Target, a bacterial DUF721 domain-containing protein: MRSLRELLERAAPPGVLEAARVLQAWEKVAGEDGLRADAEYRSGRLVLSASTSADAQELALRSESLRRRVNQHLGAEVVRELRVRSGTAR

Starting nanobody: QVQLVESGGGLVQAGGSLRLSCAASRRISDFPQVAWFRQAPGKEREFVAKILMLVNSPTYGDSVKGRFTISRDNAEYLVYLQMDSLKPEDTAVYYCAALDSLVVNYNEERYDYWGQGTQVTVSS

Predicted complex (target, then binder):
């Protein structure tokens, strides 16, 4: 029976571990700026969810700076696009 | 069906320490994300701490940063919340919650599984 050691196998696939590393990097960048935004990552795209349209607009204006800083923590150009939306993603 | 069970709550004096534990009916380390929330009487449920299990990466709410530590045990059966320098304001029911997907989420509504809670009371 595969166990959580098999999660090592699932975590070995670049997509899952990459997402975990990107989300970890996002939390570091967010912490530096005093931000708390929900986030999800898939295939080079990091999506942030802000609670209001005003907060979403502010984050969107900073999106290239935030993307660059996340990639700096990762040591590579992993996040190719950072998108911001308002409200909770469904 | 997954069930989470908290333990370790109790009565402690201000400045004291407590350690809460969270166990699951399956291995808790199988969840990508595990979190602690708390709810004081008459207040909304509040995010306390969470851990991204795959990368062992904790995040804390502002009111507990520096005083609380979330961790997992070496055997990967338990998630802990170590609470140091406790204040009367920390008095609450503490809940363990888990997400079966890999997203960063501070909103309680997004967590799939919940324990029944454990009472922590900090006397002044």
């Amino acid at each position: 029976m595969r166990s959580l050691r098999e999660l090592l196998e699932r975590a070995a696939p670049p997509g899952v571990l990459e997402a975990a590393r990107v989300l970890q990097a996002w939390e570091k960048v967010a912490g530096e700026d005093g931000l708390r935004a929900d986030a999800e990552y898939r295939s080079g795209r990091l999506v942030l969810s802000a609670s209001t349209s005003a907060d979403a607009q502010e984050l969107a204006l900073r999106s290239e700076s935030l993307r660059r800083r996340v990639n700096q923590h990762l040591g590579a150009e992993v996040v190719r696009e950072l998108r911001v939306r308002s409200g909770t993603a469904r | 069906q997954v069930q989470l069970v908290e333990s370790g709550g109790g009565l402690v004096q201000a400045g004291g320490s407590l350690r809460l534990s969270c166990a699951a009916s399956r291995r808790i380390s199988d969840f990508p994300q595990v979190a602690w929330f708390r709810q004081a009487p008459g207040k909304e449920r509040e995010f306390v701490a969470k851990i991204l299990m795959l990368v062992n990466s904790p995040t804390y709410g502002d009111s507990v940063k520096g005083r609380f530590t979330i961790s997992r045990d070496n055997a990967e059966y338990l998630v802990y919340l170590q609470m140091d320098s406790l204040k009367p304001e920390d008095t609450a029911v503490y809940y363990c919650a888990a997400l079966d997907s890999l997203v960063v989420n501070y909103n309680e509504e997004r967590y799939d599984y919940w324990g029944q809670g454990t009472q922590v009371t900090v006397s002044s």

The site combines a helical surface, running from target Val16 to Glu27, with a loop and strand at target Arg36 to Glu40. The binder's CDR2 loop lies against the helix, while CDR3 reaches both parts. Residues are numbered sequentially along each chain, not by an antibody scheme. All structures and binding effects here are computed, not measured.

Each variant is made from, and compared with, the best design so far, called the parent sequence.

## Variant 1

If I introduce L54M/S57L/L102M, does binding go down?

Result: Yes, predicted binding drops sharply. In the parent sequence, Leu54 and Leu102 cover the target's nonpolar patch around Ala20, and binder Ser57 hydrogen-bonds to target Gln24. The variant cannot be placed reliably, and no single change can be blamed.

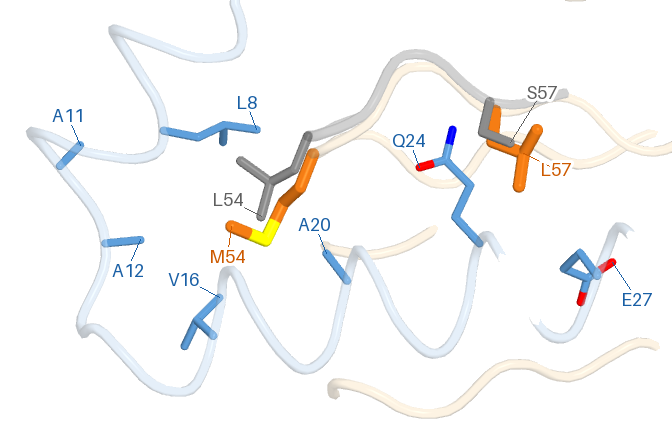
L54M and S57L near target Val16, Ala20 and Gln24, with old side chains gray, new ones orange and target residues blue. Only one of the repeated predictions is pictured each time, with dashes for its possible hydrogen bonds; only those that persist from model to model count as bonds in the text.

## Variant 2

Does V55I/V104T/R110K hold onto the target as well as before?

Result: No, it is predicted to hold on far less well. Binder Val55 originally rests on target Ala20 and Gln24, Val104 on target Leu23, Glu27 and Ala39, and Arg110 on target Thr88. Each change looks conservative, yet together they leave no dependable pose.

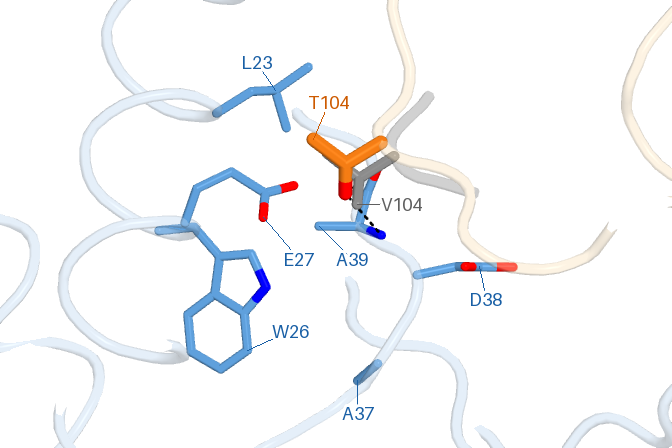
V104T beside target Leu23, Glu27 and Ala39.

## Variant 3

Is Y106R worse at binding than the parent sequence?

Result: Yes, it is computed to be worse. In CDR3, Tyr106 hydrogen-bonds to target Glu27 and lies against target Arg36 and Ala37. Arginine's placement is uncertain, but losing the ring and bringing positive charge near target Arg36 may both hurt.

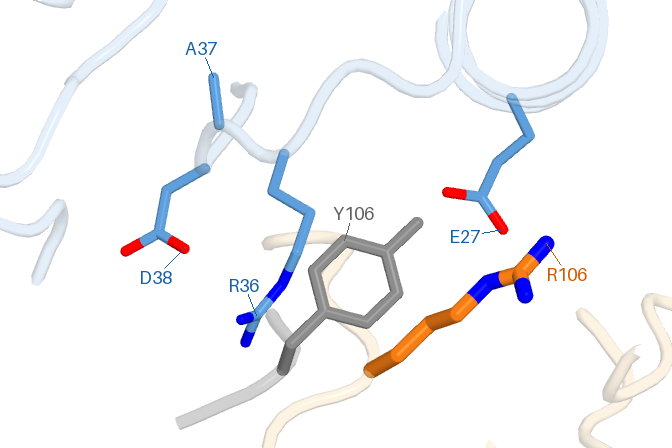
Y106R with target Glu27, Arg36, Ala37 and Asp38.

## Variant 4

What does R27K/D30Q do to target engagement?

Result: Little change is expected. CDR1 gives up its contact with target Leu4, and binder Glu76 loses its salt bridge to target Arg5. These peripheral contacts appear dispensable.

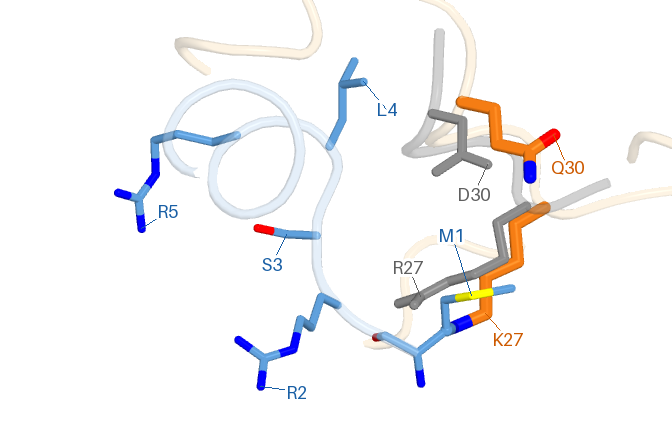
R27K and D30Q near target Leu4 and Arg5.

## Variant 5

Does V104K reduce binding?

Result: Yes, it greatly reduces predicted binding. Binder Val104 nestles among target Leu23, Glu27 and Ala39, pairing its backbone with that of the alanine. No convincing pose emerges with lysine, whose long, charged side chain probably fits this compact spot poorly.

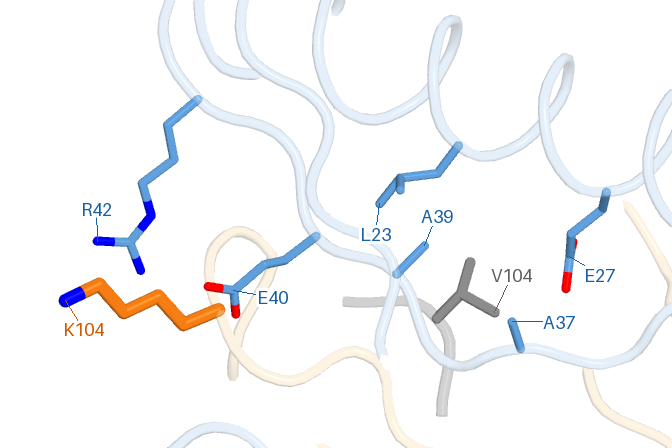
V104K laid onto the earlier design's pose, near target Leu23, Glu27 and Ala39.

## Variant 6

True or false: V104W makes a weaker binder?

Result: True, it is modelled as weaker. Tryptophan keeps the position hydrophobic, but the complex is no longer well defined. Its rings are probably too bulky for the space valine fills between target Leu23 and Ala39.

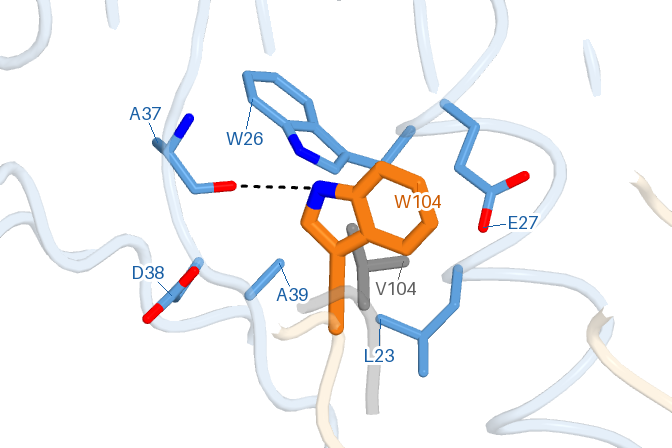
V104W among target Leu23, Trp26, Glu27 and Ala39.

## Variant 7

If I introduce V55G/V103R, does binding go down?

Result: Yes, computed binding falls steeply. Glycine removes the CDR2 side chain touching target Ala20 and Gln24, while arginine replaces a CDR3 valine beside target Glu40. Pairing those opposite charges seems plausible, but no trustworthy pose supports it.

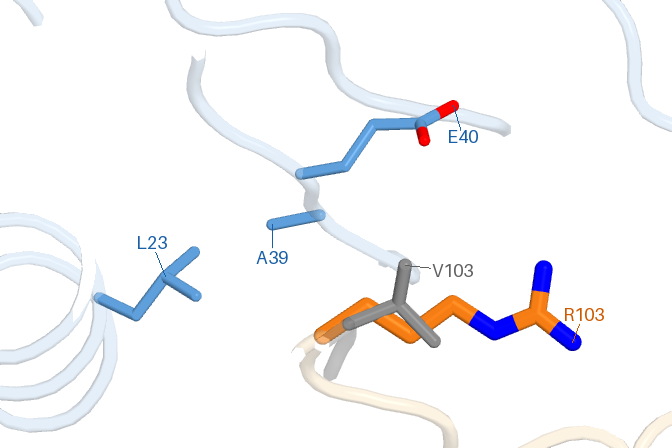
V103R near target Leu23, Ala39 and Glu40.

## Variant 8

Does N105T hold onto the target as well as before?

Result: Yes, and the prediction is far better. Asn105 in CDR3 only grazes target Asp38, whereas threonine sits against it and forms a hydrogen bond. The short, branched side chain seems to hold its hydroxyl at a suitable distance. This variant becomes the parent sequence.

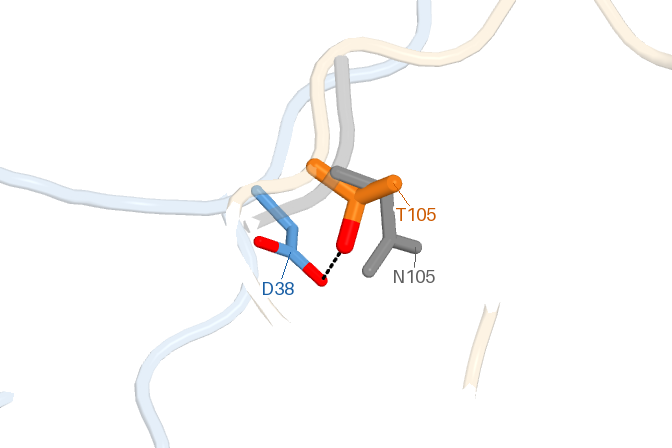
N105T beside target Asp38.

## Variant 9

Is L54Y/V55I/S57Q worse at binding than the parent sequence?

Result: Yes, it is predicted to be much worse. Binder position 54 trades target Leu17 and Ala20 for Ala12. Binder Gln57 keeps the hydrogen bond to target Gln24, but binder Ile55 and Leu52 lose that residue, and Leu52 also leaves target Leu23. Together, the larger side chains may unseat CDR2.

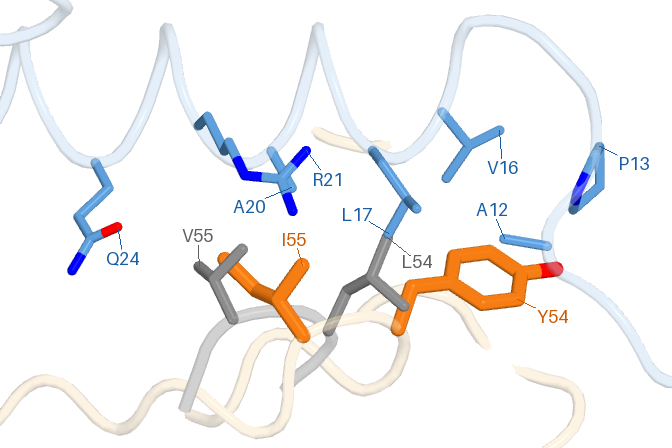
L54Y and V55I facing target Ala12, Val16, Ala20 and Gln24.

## Variant 10

What does Q33S/E108P do to target engagement?

Result: Stronger engagement is expected. Neither position, in CDR1 and CDR3 respectively, touches the target steadily before or after, and binder Leu52 loses contact with target Gln24. The contacts do not explain the gain. Both changes are carried forward.

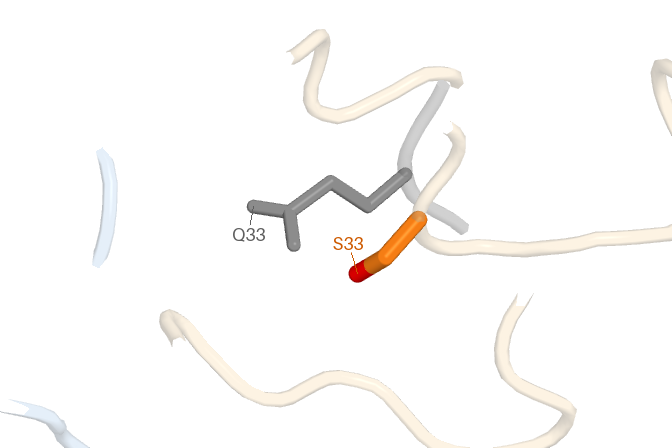
Q33S, with no target residue close enough to draw.

## Variant 11

Does S57Y reduce binding?

Result: No, modelled binding holds. The CDR2 tyrosine keeps serine's contact with target Gln24 and extends to target Glu27 and Lys28, while binder Arg110 reaches target Ala89. Broader contact brings no clear benefit, so serine stays.

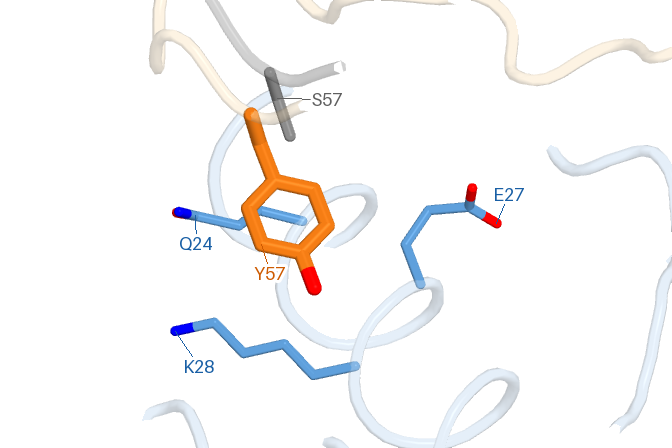
S57Y alongside target Gln24, Glu27 and Lys28.

## Variant 12

True or false: V55I/L102V makes a weaker binder?

Result: False, predicted binding barely shifts. Binder Ile55 still meets target Ala20 and Gln24. The shorter binder Val102 loses target Leu23 but keeps Ala19 and Ala20, suggesting some latitude in aliphatic size. Neither change is kept.

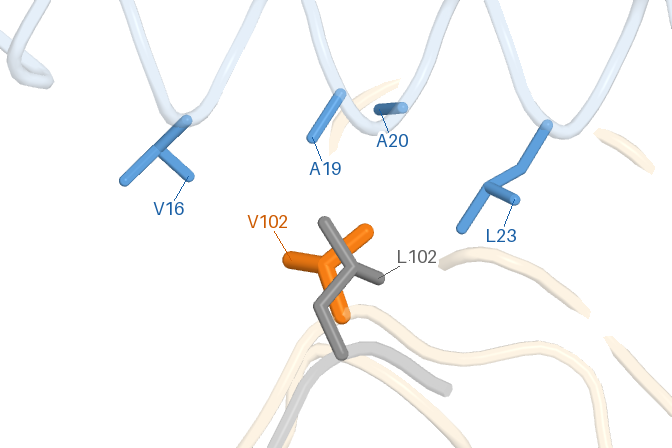
L102V near target Ala19, Ala20 and Leu23.

## Variant 13

If I introduce V103T/Y106V/R110K, does binding go down?

Result: Yes, it is expected to drop. Binder position 103 remains marginal, but Val106 cannot reproduce tyrosine's packing or its hydrogen bond to target Glu27. Binder Lys110 loses arginine's salt bridge to target Asp38, and binder Val104 no longer packs against target Ala39. Any of these losses could contribute.

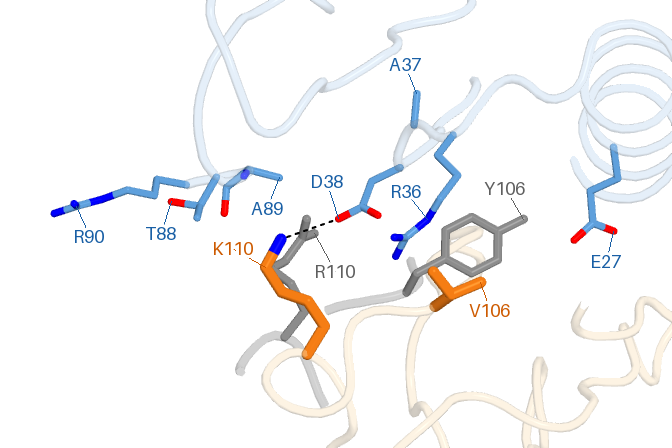
Y106V and R110K with target Glu27, Arg36 and Asp38.

## Variant 14

Does D100V hold onto the target as well as before?

Result: Yes, about as well in the prediction. Neither aspartate nor valine makes lasting target contact from this CDR3 position, so its charge seems unimportant. Binder Leu52 regains target Gln24, but the parent sequence stands.

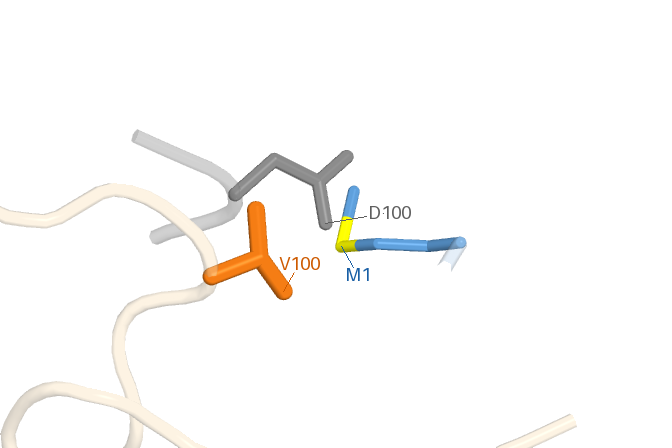
D100V near target Met1.

## Variant 15

Is L54A/L102I/Y106T worse at binding than the parent sequence?

Result: Yes, computed binding is worse. Binder Ile102 preserves leucine's contacts, but Ala54 only skims the target helix, and binder Thr106 merely brushes target Asp38. The binder shifts, and its Val104 loses packing against target Ala39. Shortening positions 54 and 106 is the likelier cause.

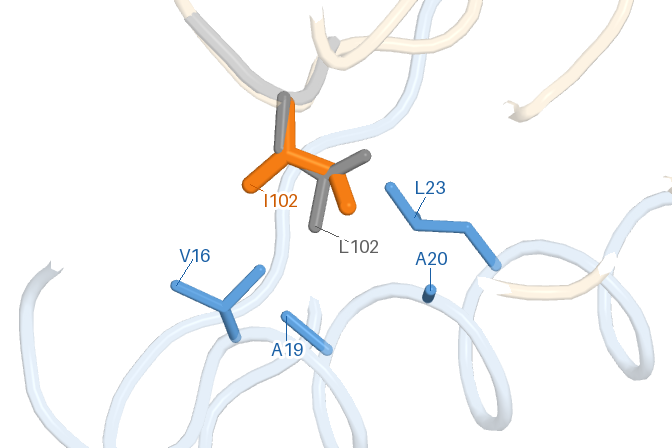
L102I near target Ala19, Ala20 and Leu23, with the old binder laid onto the new pose.

## Variant 16

What does V55I/D100E/V104T do to target engagement?

Result: Predicted engagement is about the same. Binder Thr104, similar in shape to valine, keeps its contacts and adds a hydrogen bond to target Glu27, while binder Thr59 loses its own, perhaps an even trade. Binder Ile55 also reaches target Arg21, and position 100 stays uninvolved. The parent sequence is unchanged.

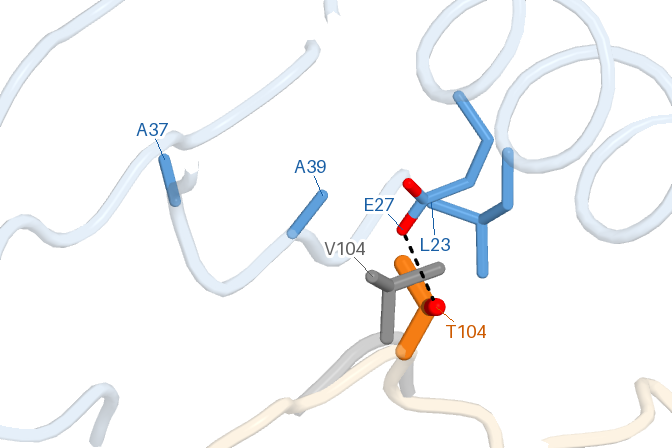
V104T among target Leu23, Glu27, Ala37 and Ala39.

## Variant 17

Does S57L/V104T/R110K reduce binding?

Result: Yes, it reduces modelled binding. Binder Leu57 touches target Gln24 and Glu27, and binder Thr104 again hydrogen-bonds to that glutamate, but R110K removes the salt bridge to target Asp38. Since variant 16 tolerates Thr104, suspicion falls on the lost bridge or on S57L, though neither is tested alone.

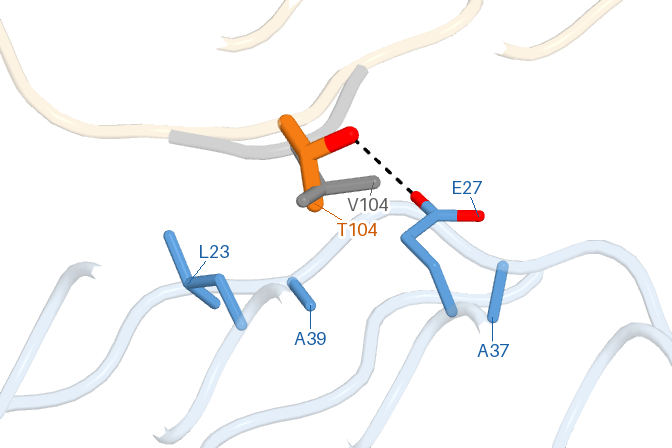
V104T with target Leu23, Glu27 and Ala39.

## Variant 18

True or false: P32G/V34I/S101R makes a weaker binder?

Result: False, it is predicted to be stronger. In CDR3, Ser101 has no steady partner, whereas Arg101 forms a salt bridge with target Glu40. In CDR1, Gly32 now grazes target Leu4 and position 34 remains out of contact. Binder Leu52 also regains target Gln24. The new charge pair is a plausible explanation, but it is not isolated. All three changes are carried forward.

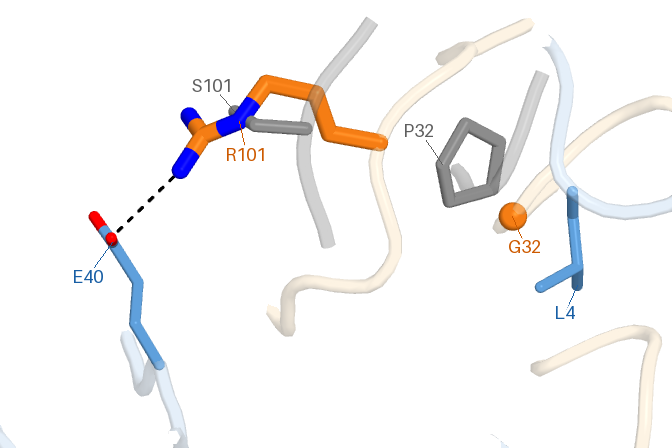
S101R and P32G with target Glu40 and Leu4.

## Variant 19

If I introduce R27F/L102P/Y106S, does binding go down?

Result: Yes, computed binding drops. Binder position 27 has no steady contact either way. Binder Pro102 exchanges target Ala19 and Leu23 for Val16, and binder Ser106 loses tyrosine's hold on target Glu27, Arg36 and Ala37. The pose moves, bringing binder Val55 against target Arg21. The CDR3 losses probably matter most.

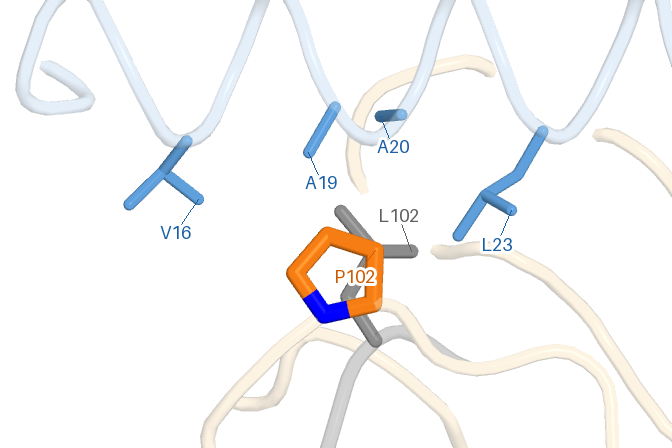
L102P near target Val16, Ala19, Ala20 and Leu23.

## The best design

Variant 18 is the best overall: QVQLVESGGGLVQAGGSLRLSCAASRRISDFGSIAWFRQAPGKEREFVAKILMLVNSPTYGDSVKGRFTISRDNAEYLVYLQMDSLKPEDTAVYYCAALDRLVVTYNPERYDYWGQGTQVTVSS

It carries P32G/Q33S/V34I/S101R/N105T/E108P and is predicted to bind far better than the starting nanobody, with a confidently modelled interface.

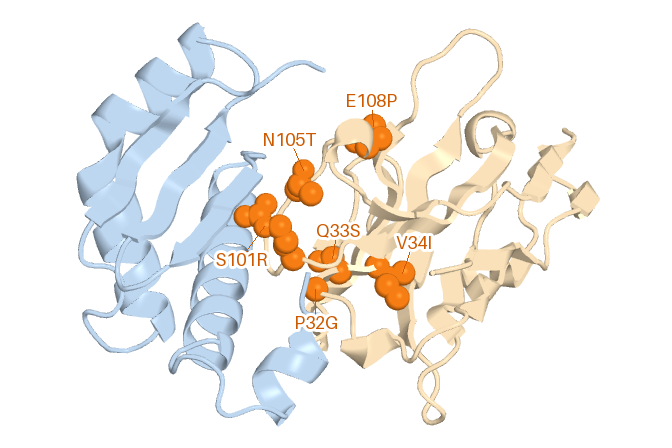
The final complex, with the target pale blue, the binder pale orange and side chains that differ from the start as orange spheres.

## What this target wants

Along the target helix, the predictions favor medium-sized aliphatic side chains. Binder Leu52, Leu54, Val55 and Leu102 cover the surface from target Val16 to Gln24. Isoleucine at 55 and valine at 102 can be accommodated, but every combination that replaces Leu54 fares worse.

Between helix and strand, they favor a compact, branched residue at binder position 104, either valine or, in some settings, threonine. Tyrosine is preferred at 106, where it links target Glu27 to the loop at Arg36. Binder Lys50 and Asp62 add salt bridges to those two residues, respectively, although their importance is untested.

The acidic target strand appears to reward polar and positive partners. Binder Thr105 against target Asp38 is the only improvement traced to a single change. Binder Arg101 pairs with target Glu40, and binder Arg110 with both acids.

The predictions argue against lysine or tryptophan at 104 and against enlarging positions 54, 55 and 57 together. Every variant that replaces binder Tyr106 or Arg110 also fares worse, although Arg110 is only ever changed alongside other residues.